Biochemist: What is the target?

Structural biologist: It is a PadR family transcriptional regulator from Paraburkholderia, or possibly one domain of it. The site combines a largely hydrophobic helix face, a neighbouring loop and a more polar patch.

Biochemist: The target sequence is: MHAIVHALSLTGPVKADKSLSSHIDLTILAALDKQPMHGYALIAHLREVSDGLFDFPEGTIYPVLHALEQKGFVESDWEIGESGRKRRSYSITAAGKTELAGKAARWAQFSKAIDRFLRAAKVPKKA

The starting design, a 79-residue minibinder, is: SKEELEEEYLDYYDMYYDLKEMKSPDAKKALKTLREVRKALNNAKSDEDLEKVAKLLVKLGRQLKKIIKARNKIIGLNQ

Folding the sequences together gives this model.
């Protein structure tokens, strides 16, 4: 009980550090690596390229963008939108590209681990 | 073994906050299955219980592959 509960406690508090426990920042950095976007375009883009799967609310995306900006991985500037109103355009920085590469590598390891598990689960045990 | 199933659960739990923040029905299904795995592991006492946990983990893994493929497309990791 102690070791398992302790491990879950370590993964549980990860929510307080969204950059460590979340792959949302990886996804945002990757999208901005292709082109700068304002926040609502980013939300729409993630939804569209995932056929509706990455349907994140503004309340999730903007705090992550803010955290990435505070860390120096993303920067923003004001620009005049199509309606003539100001909107913030977000772009990835050089430091952000480095962070993206590291996070993408860790994500790839995770993806391979899941594939290994699913492959092993299909192989019959000797019965 | 129970230990191997716990480790696999903890790997999948890494996606818990992603699933919680996503509004899509597929993410909600995966989150429900993740919670079912935790409950089944907590209650597991027999080899039959552990086999049920393993089947739930396979179901969860298949549900997560859809999300993984979508993220891989965005970050440029096709295949």
């Amino acid at each position: 009980m102690h070791a398992i509960v302790h491990a879950l406690s370590l993964t549980g508090p990860v929510k307080a550090d969204k950059s460590l426990s979340s792959h949302i920042d990886l996804t945002i950095l990757a999208a901005l690596d292709k082109q700068p976007m304002h926040g609502y375009a980013l939300i729409a883009h993630l939804r569209e390229v995932s056929d509706g799967l990455f349907d994140f609310p503004e309340g999730t995306i903007y705090p992550v963008l803010h955290a990435l900006e505070q860390k120096g991985f993303v920067e923003s500037d004001w620009e005049i939108g199509e309606s003539g109103r100001k909107r913030r355009s977000y772009s990835i920085t050089a430091a952000g590209k480095t962070e993206l590469a590291g996070k993408a590598a860790r994500w790839a390891q995770f993806s391979k681990a899941i594939d290994r598990f699913l492959r092993a689960a299909k192989v019959p045990k000797k019965a | 073994s129970k230990e191997e199933l716990e480790e696999e659960y903890l790997d999948y739990y890494d996606m818990y906050y992603d699933l919680k923040e996503m509004k899509s029905p597929d993410a909600k299904k995966a989150l429900k299955t993740l919670r079912e795995v935790r409950k089944a592991l907590n209650n597991a006492k027999s080899d039959e219980d552990l086999e049920k946990v393993a089947k739930l983990l396979v179901k969860l893994g298949r549900q997560l592959k859809k999300i993984i493929k979508a993220r891989n497309k965005i970050i440029g990791l096709n295949q």

How do they meet?

Structural biologist: The binder's second and fourth helices and nearby loops cover the target's helix from W107 to L118, its loop from L53 to P57, and the patch around H23 and T27. The structures and every effect on binding are computed, from a model's judgement of the interface, and none is measured. Each variant is compared with the parent sequence, the best design up to that point.

Biochemist: What happens with Y to L at position 12 and L to P at position 64?

Structural biologist: Computed binding stays about level, so the parent sequence stands. The binder's loop residue Y12 rests against target I114, which L64 in the fourth helix only grazes. Neither new residue keeps a lasting contact, and the binder docks differently, so this says little about either position in the original arrangement.

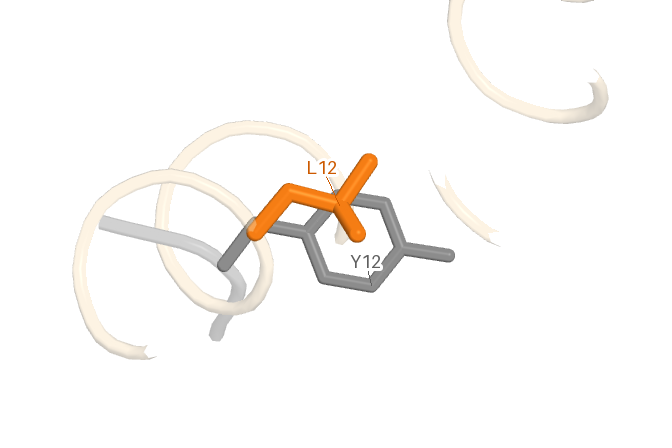
Y to L at position 12, with the old binder overlaid on the new pose, the old side chain gray and the new orange; target residues, blue elsewhere, are too distant to appear. In every panel, a dashed line is a polar contact in that particular model; the discussion ignores those that don't recur across predictions.

Biochemist: And L to P at position 10 with R to Q at position 71?

Structural biologist: Computed binding goes up, and this variant becomes the parent sequence. The binder's L10, in a loop, has no regular partner, whereas proline nestles against target F110, A113, I114 and F117. In the fourth helix, Q71 gives up arginine's contact with target H23 but still hydrogen bonds to T27 and lies against F54 and W107. The binder shifts, bringing its Y9 onto target A3 and A7. The added hydrophobic contact could explain the gain, but neither replacement is tested alone.

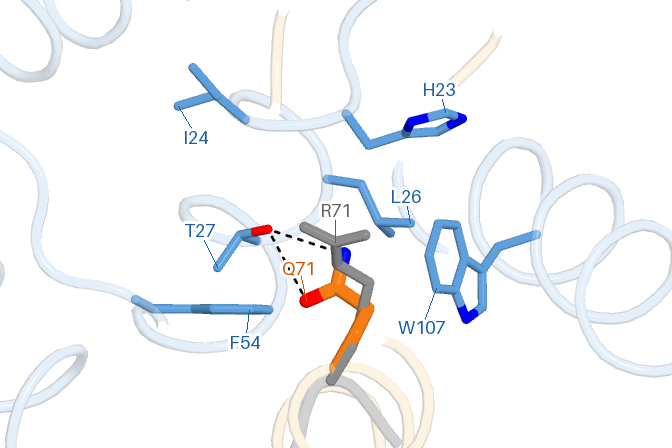
R to Q at position 71, with target H23, T27, F54 and W107.

Biochemist: What about Y to G at position 17 with G to I at position 61?

Structural biologist: Computed binding goes down, and the pair is dropped. Y17, in the binder's second helix, touches target V14, K18 and S21 and hydrogen bonds to the K15 backbone; glycine loses all this and tends to loosen helices. In the fourth helix, I61 reaches target I114, F117 and L118, where glycine makes little contact. But the binder moves, and its Y9 loses target A3 and A7. Either replacement could be responsible.

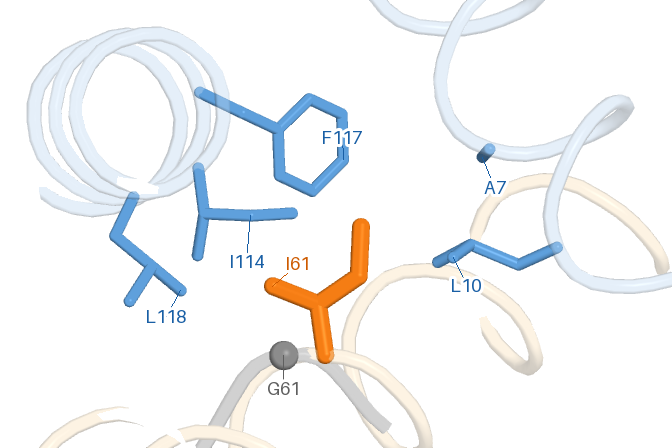
G to I at position 61, with target I114, F117 and L118.

Biochemist: What does I to T at position 68 do?

Structural biologist: It sends computed binding far down, so isoleucine stays. The binder's I68, in the fourth helix, sits against target W107, F110 and I114. With threonine, the model cannot place the binder reliably. Presumably a smaller side chain bearing a hydroxyl is a poor match for that greasy surface.

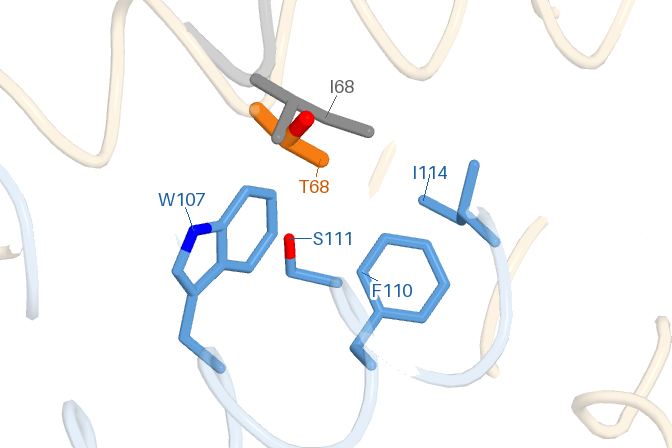
I to T at position 68, with target W107, F110, S111 and I114.

Biochemist: And M to L at position 22?

Structural biologist: Computed binding goes down, and the parent sequence is kept. Either residue in this binder loop touches target F54 and F56, but with leucine the binder's E21 loses target F56 and its D18 loses a hydrogen bond to target S22. Flexible methionine may fit between the rings better than branched leucine.

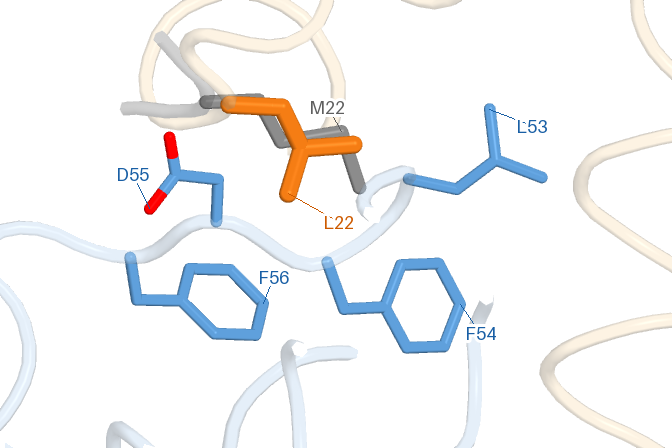
M to L at position 22, with target L53 through F56.

Biochemist: How about K to Y at position 65 with I to V at position 75?

Structural biologist: Computed binding goes down sharply, and neither is retained. In the binder's fourth helix, K65 forms a salt bridge with target D115 and touches L118, while I75 meets target L26, A30 and W107. Tyrosine removes the charge and valine shortens the hydrophobic reach. Both are plausible costs, but the variant has no dependable docking position to examine.

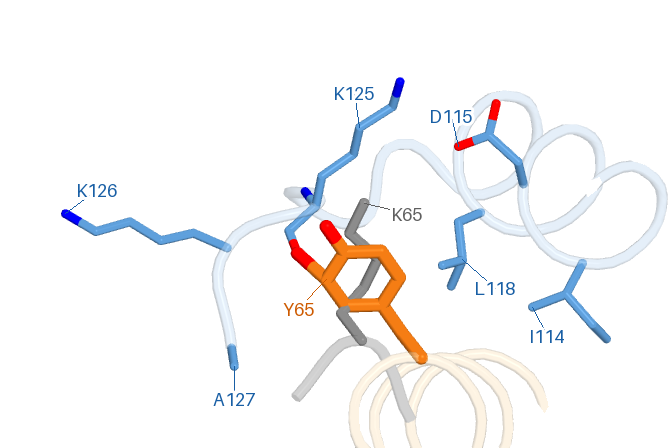
K to Y at position 65, with target I114, D115 and L118.

Biochemist: What of L to I at position 57 with I to T at position 68?

Structural biologist: Computed binding goes far down, leaving the parent sequence in place. The binder's L57, also in the fourth helix, leans on target F117, and I68 on W107, F110 and I114. The variant's placement is too uncertain to describe new contacts. Threonine alone already does that, so the effect of I57 remains unknown.

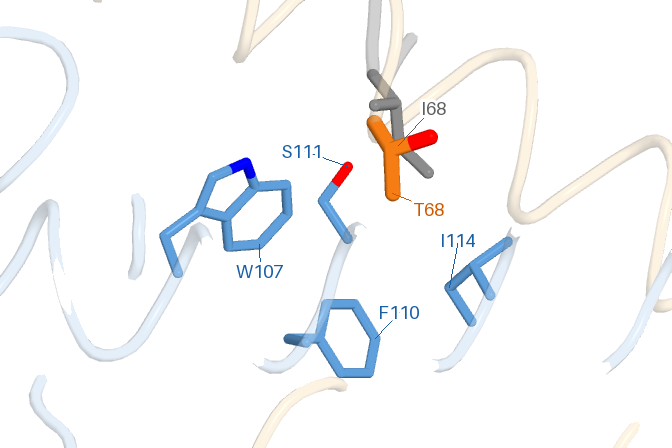
I to T at position 68 in the paired variant, with target W107, F110 and I114.

Biochemist: And I to F at position 67?

Structural biologist: Up goes computed binding, and F67 joins the parent sequence. From the binder's fourth helix, isoleucine touches target F54, while phenylalanine covers both L53 and F54. The binder's neighbouring K66 also settles against target L53. The broader ring probably buries more of this hydrophobic loop.

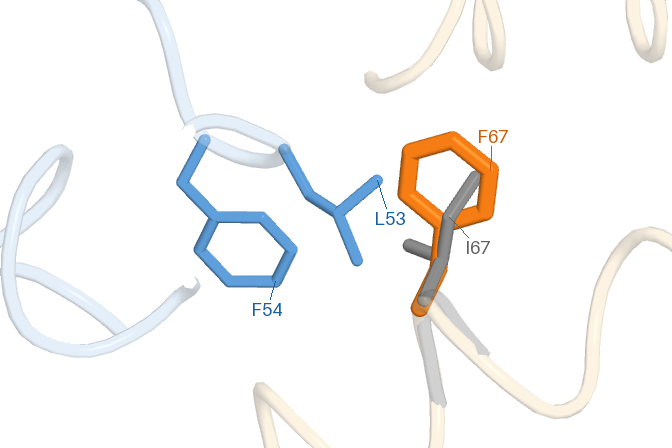
I to F at position 67, with target L53 and F54.

Biochemist: With F67 present, what does M to L at position 22 do?

Structural biologist: Again computed binding goes down, so methionine remains. Leucine keeps the contacts with target F54 and F56, and the binder's E21 once more loses F56. The repetition supports the idea that shape matters here as well as hydrophobicity.

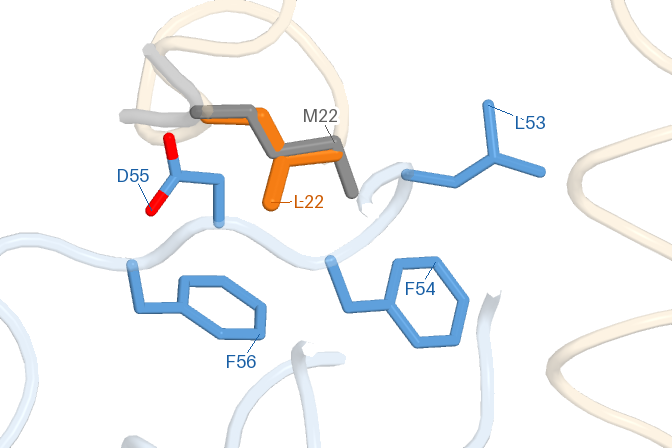
M to L at position 22 in the F67 background, with target F54 and F56.

Biochemist: What about K to Q at position 23?

Structural biologist: Computed binding hardly moves, and the replacement is not adopted. Both residues in this binder loop touch target D55 and P57 and make a backbone-to-backbone hydrogen bond with D55. That bond needs no particular side chain, which may be why the charge is dispensable.

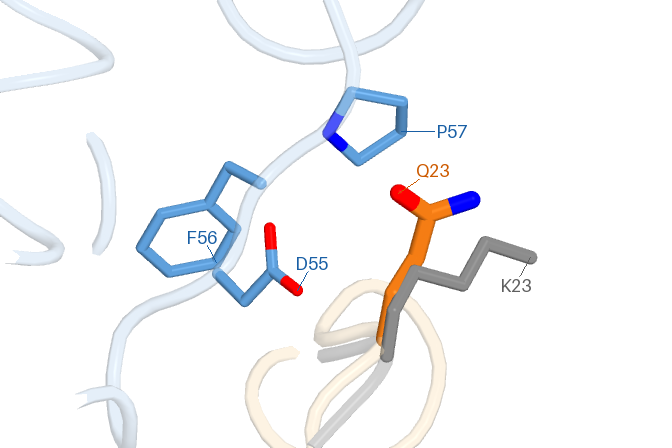
K to Q at position 23, with target D55, F56 and P57.

Biochemist: And Y to V at position 16?

Structural biologist: Computed binding goes down steeply, so tyrosine is kept. The binder's Y16, in the second helix, touches target V14, and valine has no stable partner. Its neighbour Y17 also loses target V14 and the hydrogen bond to the K15 backbone. These losses hardly explain so large a drop; tyrosine may also support the binder's own structure.

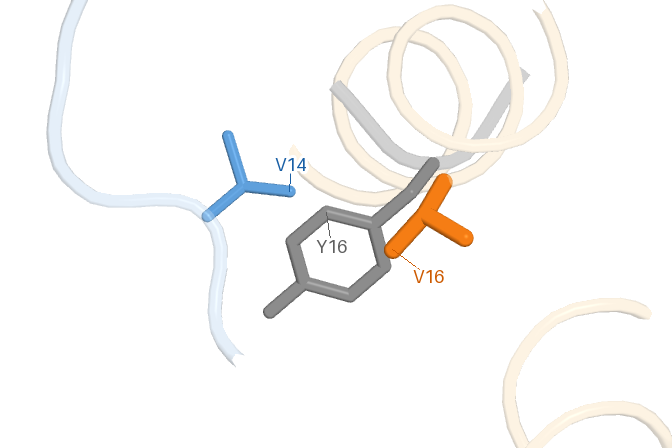
Y to V at position 16, with target V14.

Biochemist: What comes of E to Q at position 8?

Structural biologist: Computed binding is about the same, and the parent sequence carries on. In the binder's first helix, E8 only brushes target R116, and glutamine only brushes F117. There seems to be little interaction to lose by removing the charge.

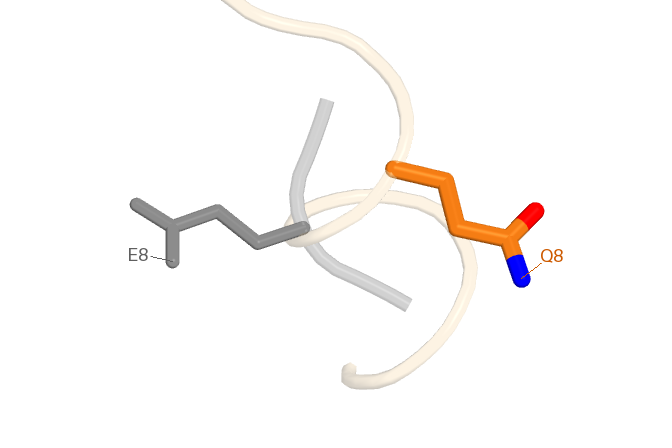
E to Q at position 8, with the old binder overlaid on the new pose and no target residue near enough to draw.

Biochemist: And E to N at position 8?

Structural biologist: That leaves computed binding roughly unchanged too, and glutamate stays. The shorter asparagine trades the glancing contact with target R116 for equally faint ones with L8 and T11 through P13. This binder position appears peripheral.

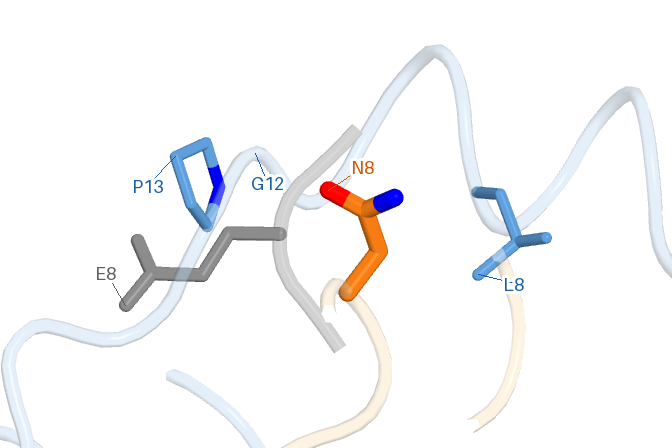
E to N at position 8, with the old binder overlaid on the new pose, beside target L8, G12 and P13.

Biochemist: What does Y to F at position 12 do?

Structural biologist: Computed binding goes up, making this the new parent sequence. The binder's Y12 by now lies against target I114 and F117; phenylalanine keeps both and adds L8. The binder's D14 also gains a backbone hydrogen bond to target H23. Without the hydroxyl, the ring probably sits more comfortably among these nonpolar side chains.

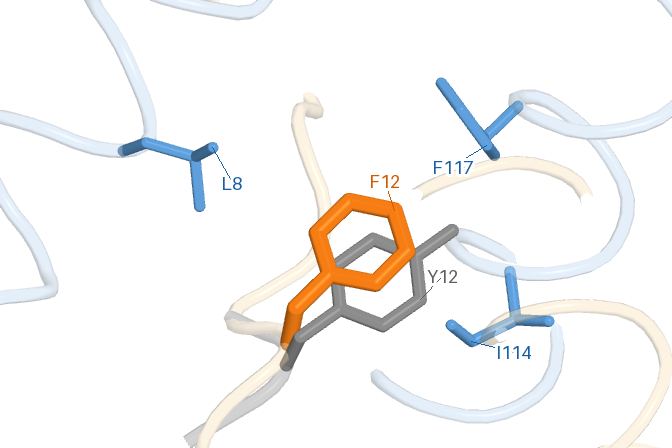
Y to F at position 12, with target L8, I114 and F117.

Biochemist: How about F to V at position 12 with L to G at position 34?

Structural biologist: Computed binding goes a long way down, and both are discarded. The binder's V12 keeps target L8 but exchanges I114 and F117 for A7 and F110. As the binder shifts, its P10 loses target A113, I114 and F117. L34, in the binder's third helix, has no persistent target contact, and glycine merely skims target L8. Losing the ring or weakening that helix could each contribute.

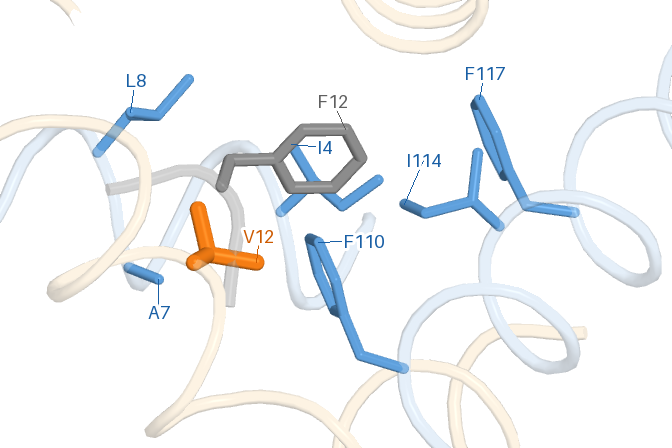
F to V at position 12, with target A7, L8, F110, I114 and F117.

Biochemist: And E to R at position 21?

Structural biologist: Computed binding holds about steady, so the parent sequence is unchanged. The binder's E21, in the second helix, touches target I24, F56 and T60 and hydrogen bonds to T60. Arginine still touches I24 and T60 but loses the rest. Tolerance of the opposite charge suggests that neither charge nor that bond is essential.

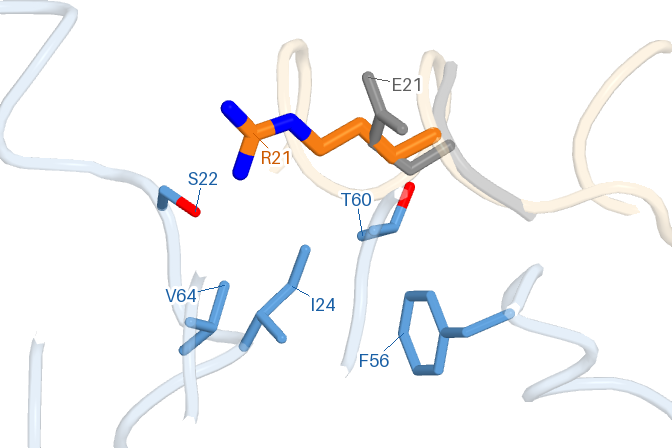
E to R at position 21, with target I24, F56 and T60.

Biochemist: What about D to Y at position 11?

Structural biologist: Computed binding goes down heavily, and aspartate is retained. The binder's loop residue D11 scarcely reaches target F110, while tyrosine presses against F110 and A113. The binder shifts, however, its P10 losing target A113 and its Y9 losing target I4 and A7. The bulky ring seems to win contacts by displacing its neighbours.

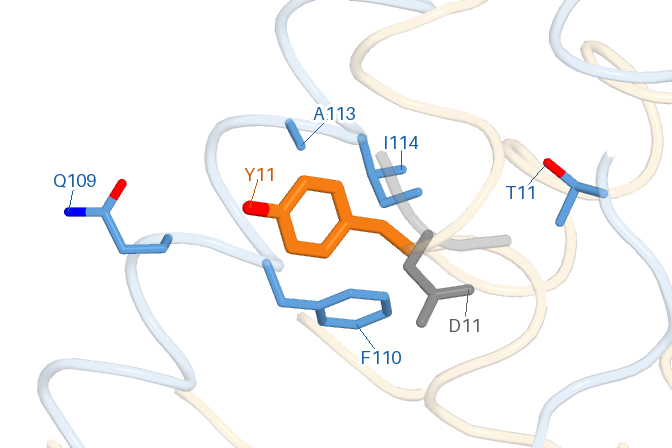
D to Y at position 11, with target F110, A113 and I114.

Biochemist: And I to E at position 75?

Structural biologist: Computed binding goes far down, so I75 stays. Isoleucine holds the end of the binder's fourth helix against target L26 and W107. Glutamate loses both, leaving a backbone hydrogen bond to target K34, and the binder's D14 lets go of target H23. A charge probably suits this hydrophobic spot poorly, despite a new salt bridge from binder K73 to target D51.

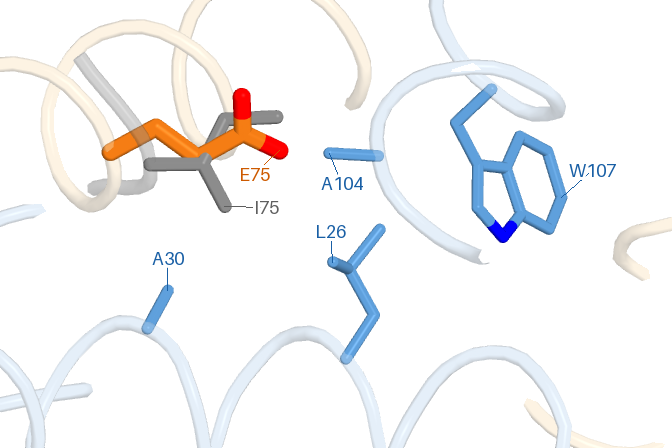
I to E at position 75, with target L26, A30, A104 and W107.

Biochemist: What happens with Y to W at position 16 and K to E at position 66?

Structural biologist: Computed binding goes down by a wide margin, and the pair is rejected. In this background, neither tyrosine nor tryptophan at binder position 16 holds a target contact. The binder's K66 lies along target L53, which glutamate hardly reaches. Farther away, binder P10 loses target A113 and I114. The contacts do not reveal which replacement causes this.

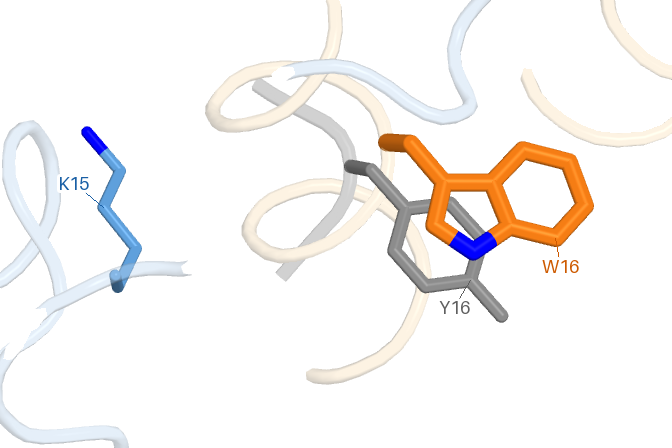
Y to W at position 16, with target K15.

Biochemist: Which design comes out best overall?

Structural biologist: The one carrying L to P at position 10, Y to F at position 12, I to F at position 67 and R to Q at position 71. Its computed binding is far above the starting design's, and its interface is confidently predicted.

Its sequence is: SKEELEEEYPDFYDMYYDLKEMKSPDAKKALKTLREVRKALNNAKSDEDLEKVAKLLVKLGRQLKKFIKAQNKIIGLNQ

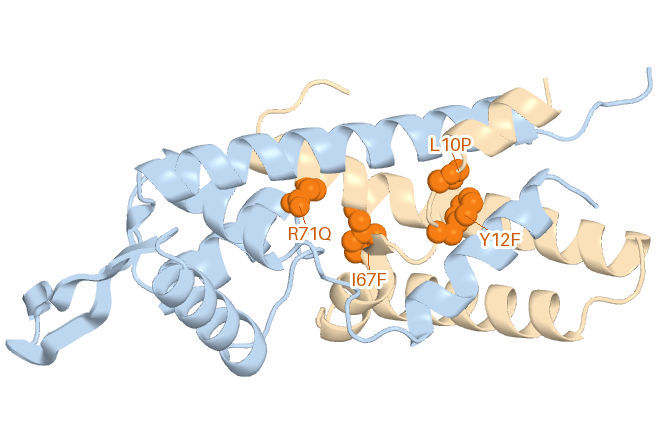
The whole final complex, with the target pale blue, the binder pale orange and side chains that differ from the start as orange spheres.

Biochemist: So what does this target want from a binder?

Structural biologist: The predictions favor well-fitted hydrophobic side chains. On the target's helix, that means binder P10 and F12 against I114 and F117, I68 against W107, F110 and I114, and I75 against W107 and nearby L26. At the target's loop, they favor aromatic F67 over L53 and F54, and flexible M22 against F54 and F56.

Polar contacts accompany these: binder D14 with target H23, Q71 with T27, and K65 with D115, though no variant isolates their contributions. Binder positions 8, 21 and 23 tolerate the polar alternatives tried, and tyrosine is best kept at 16. The predictions argue against a polar residue at 68, a charge at 75, leucine at 22, and a bulky ring at 11 that unsettles the neighbouring contacts.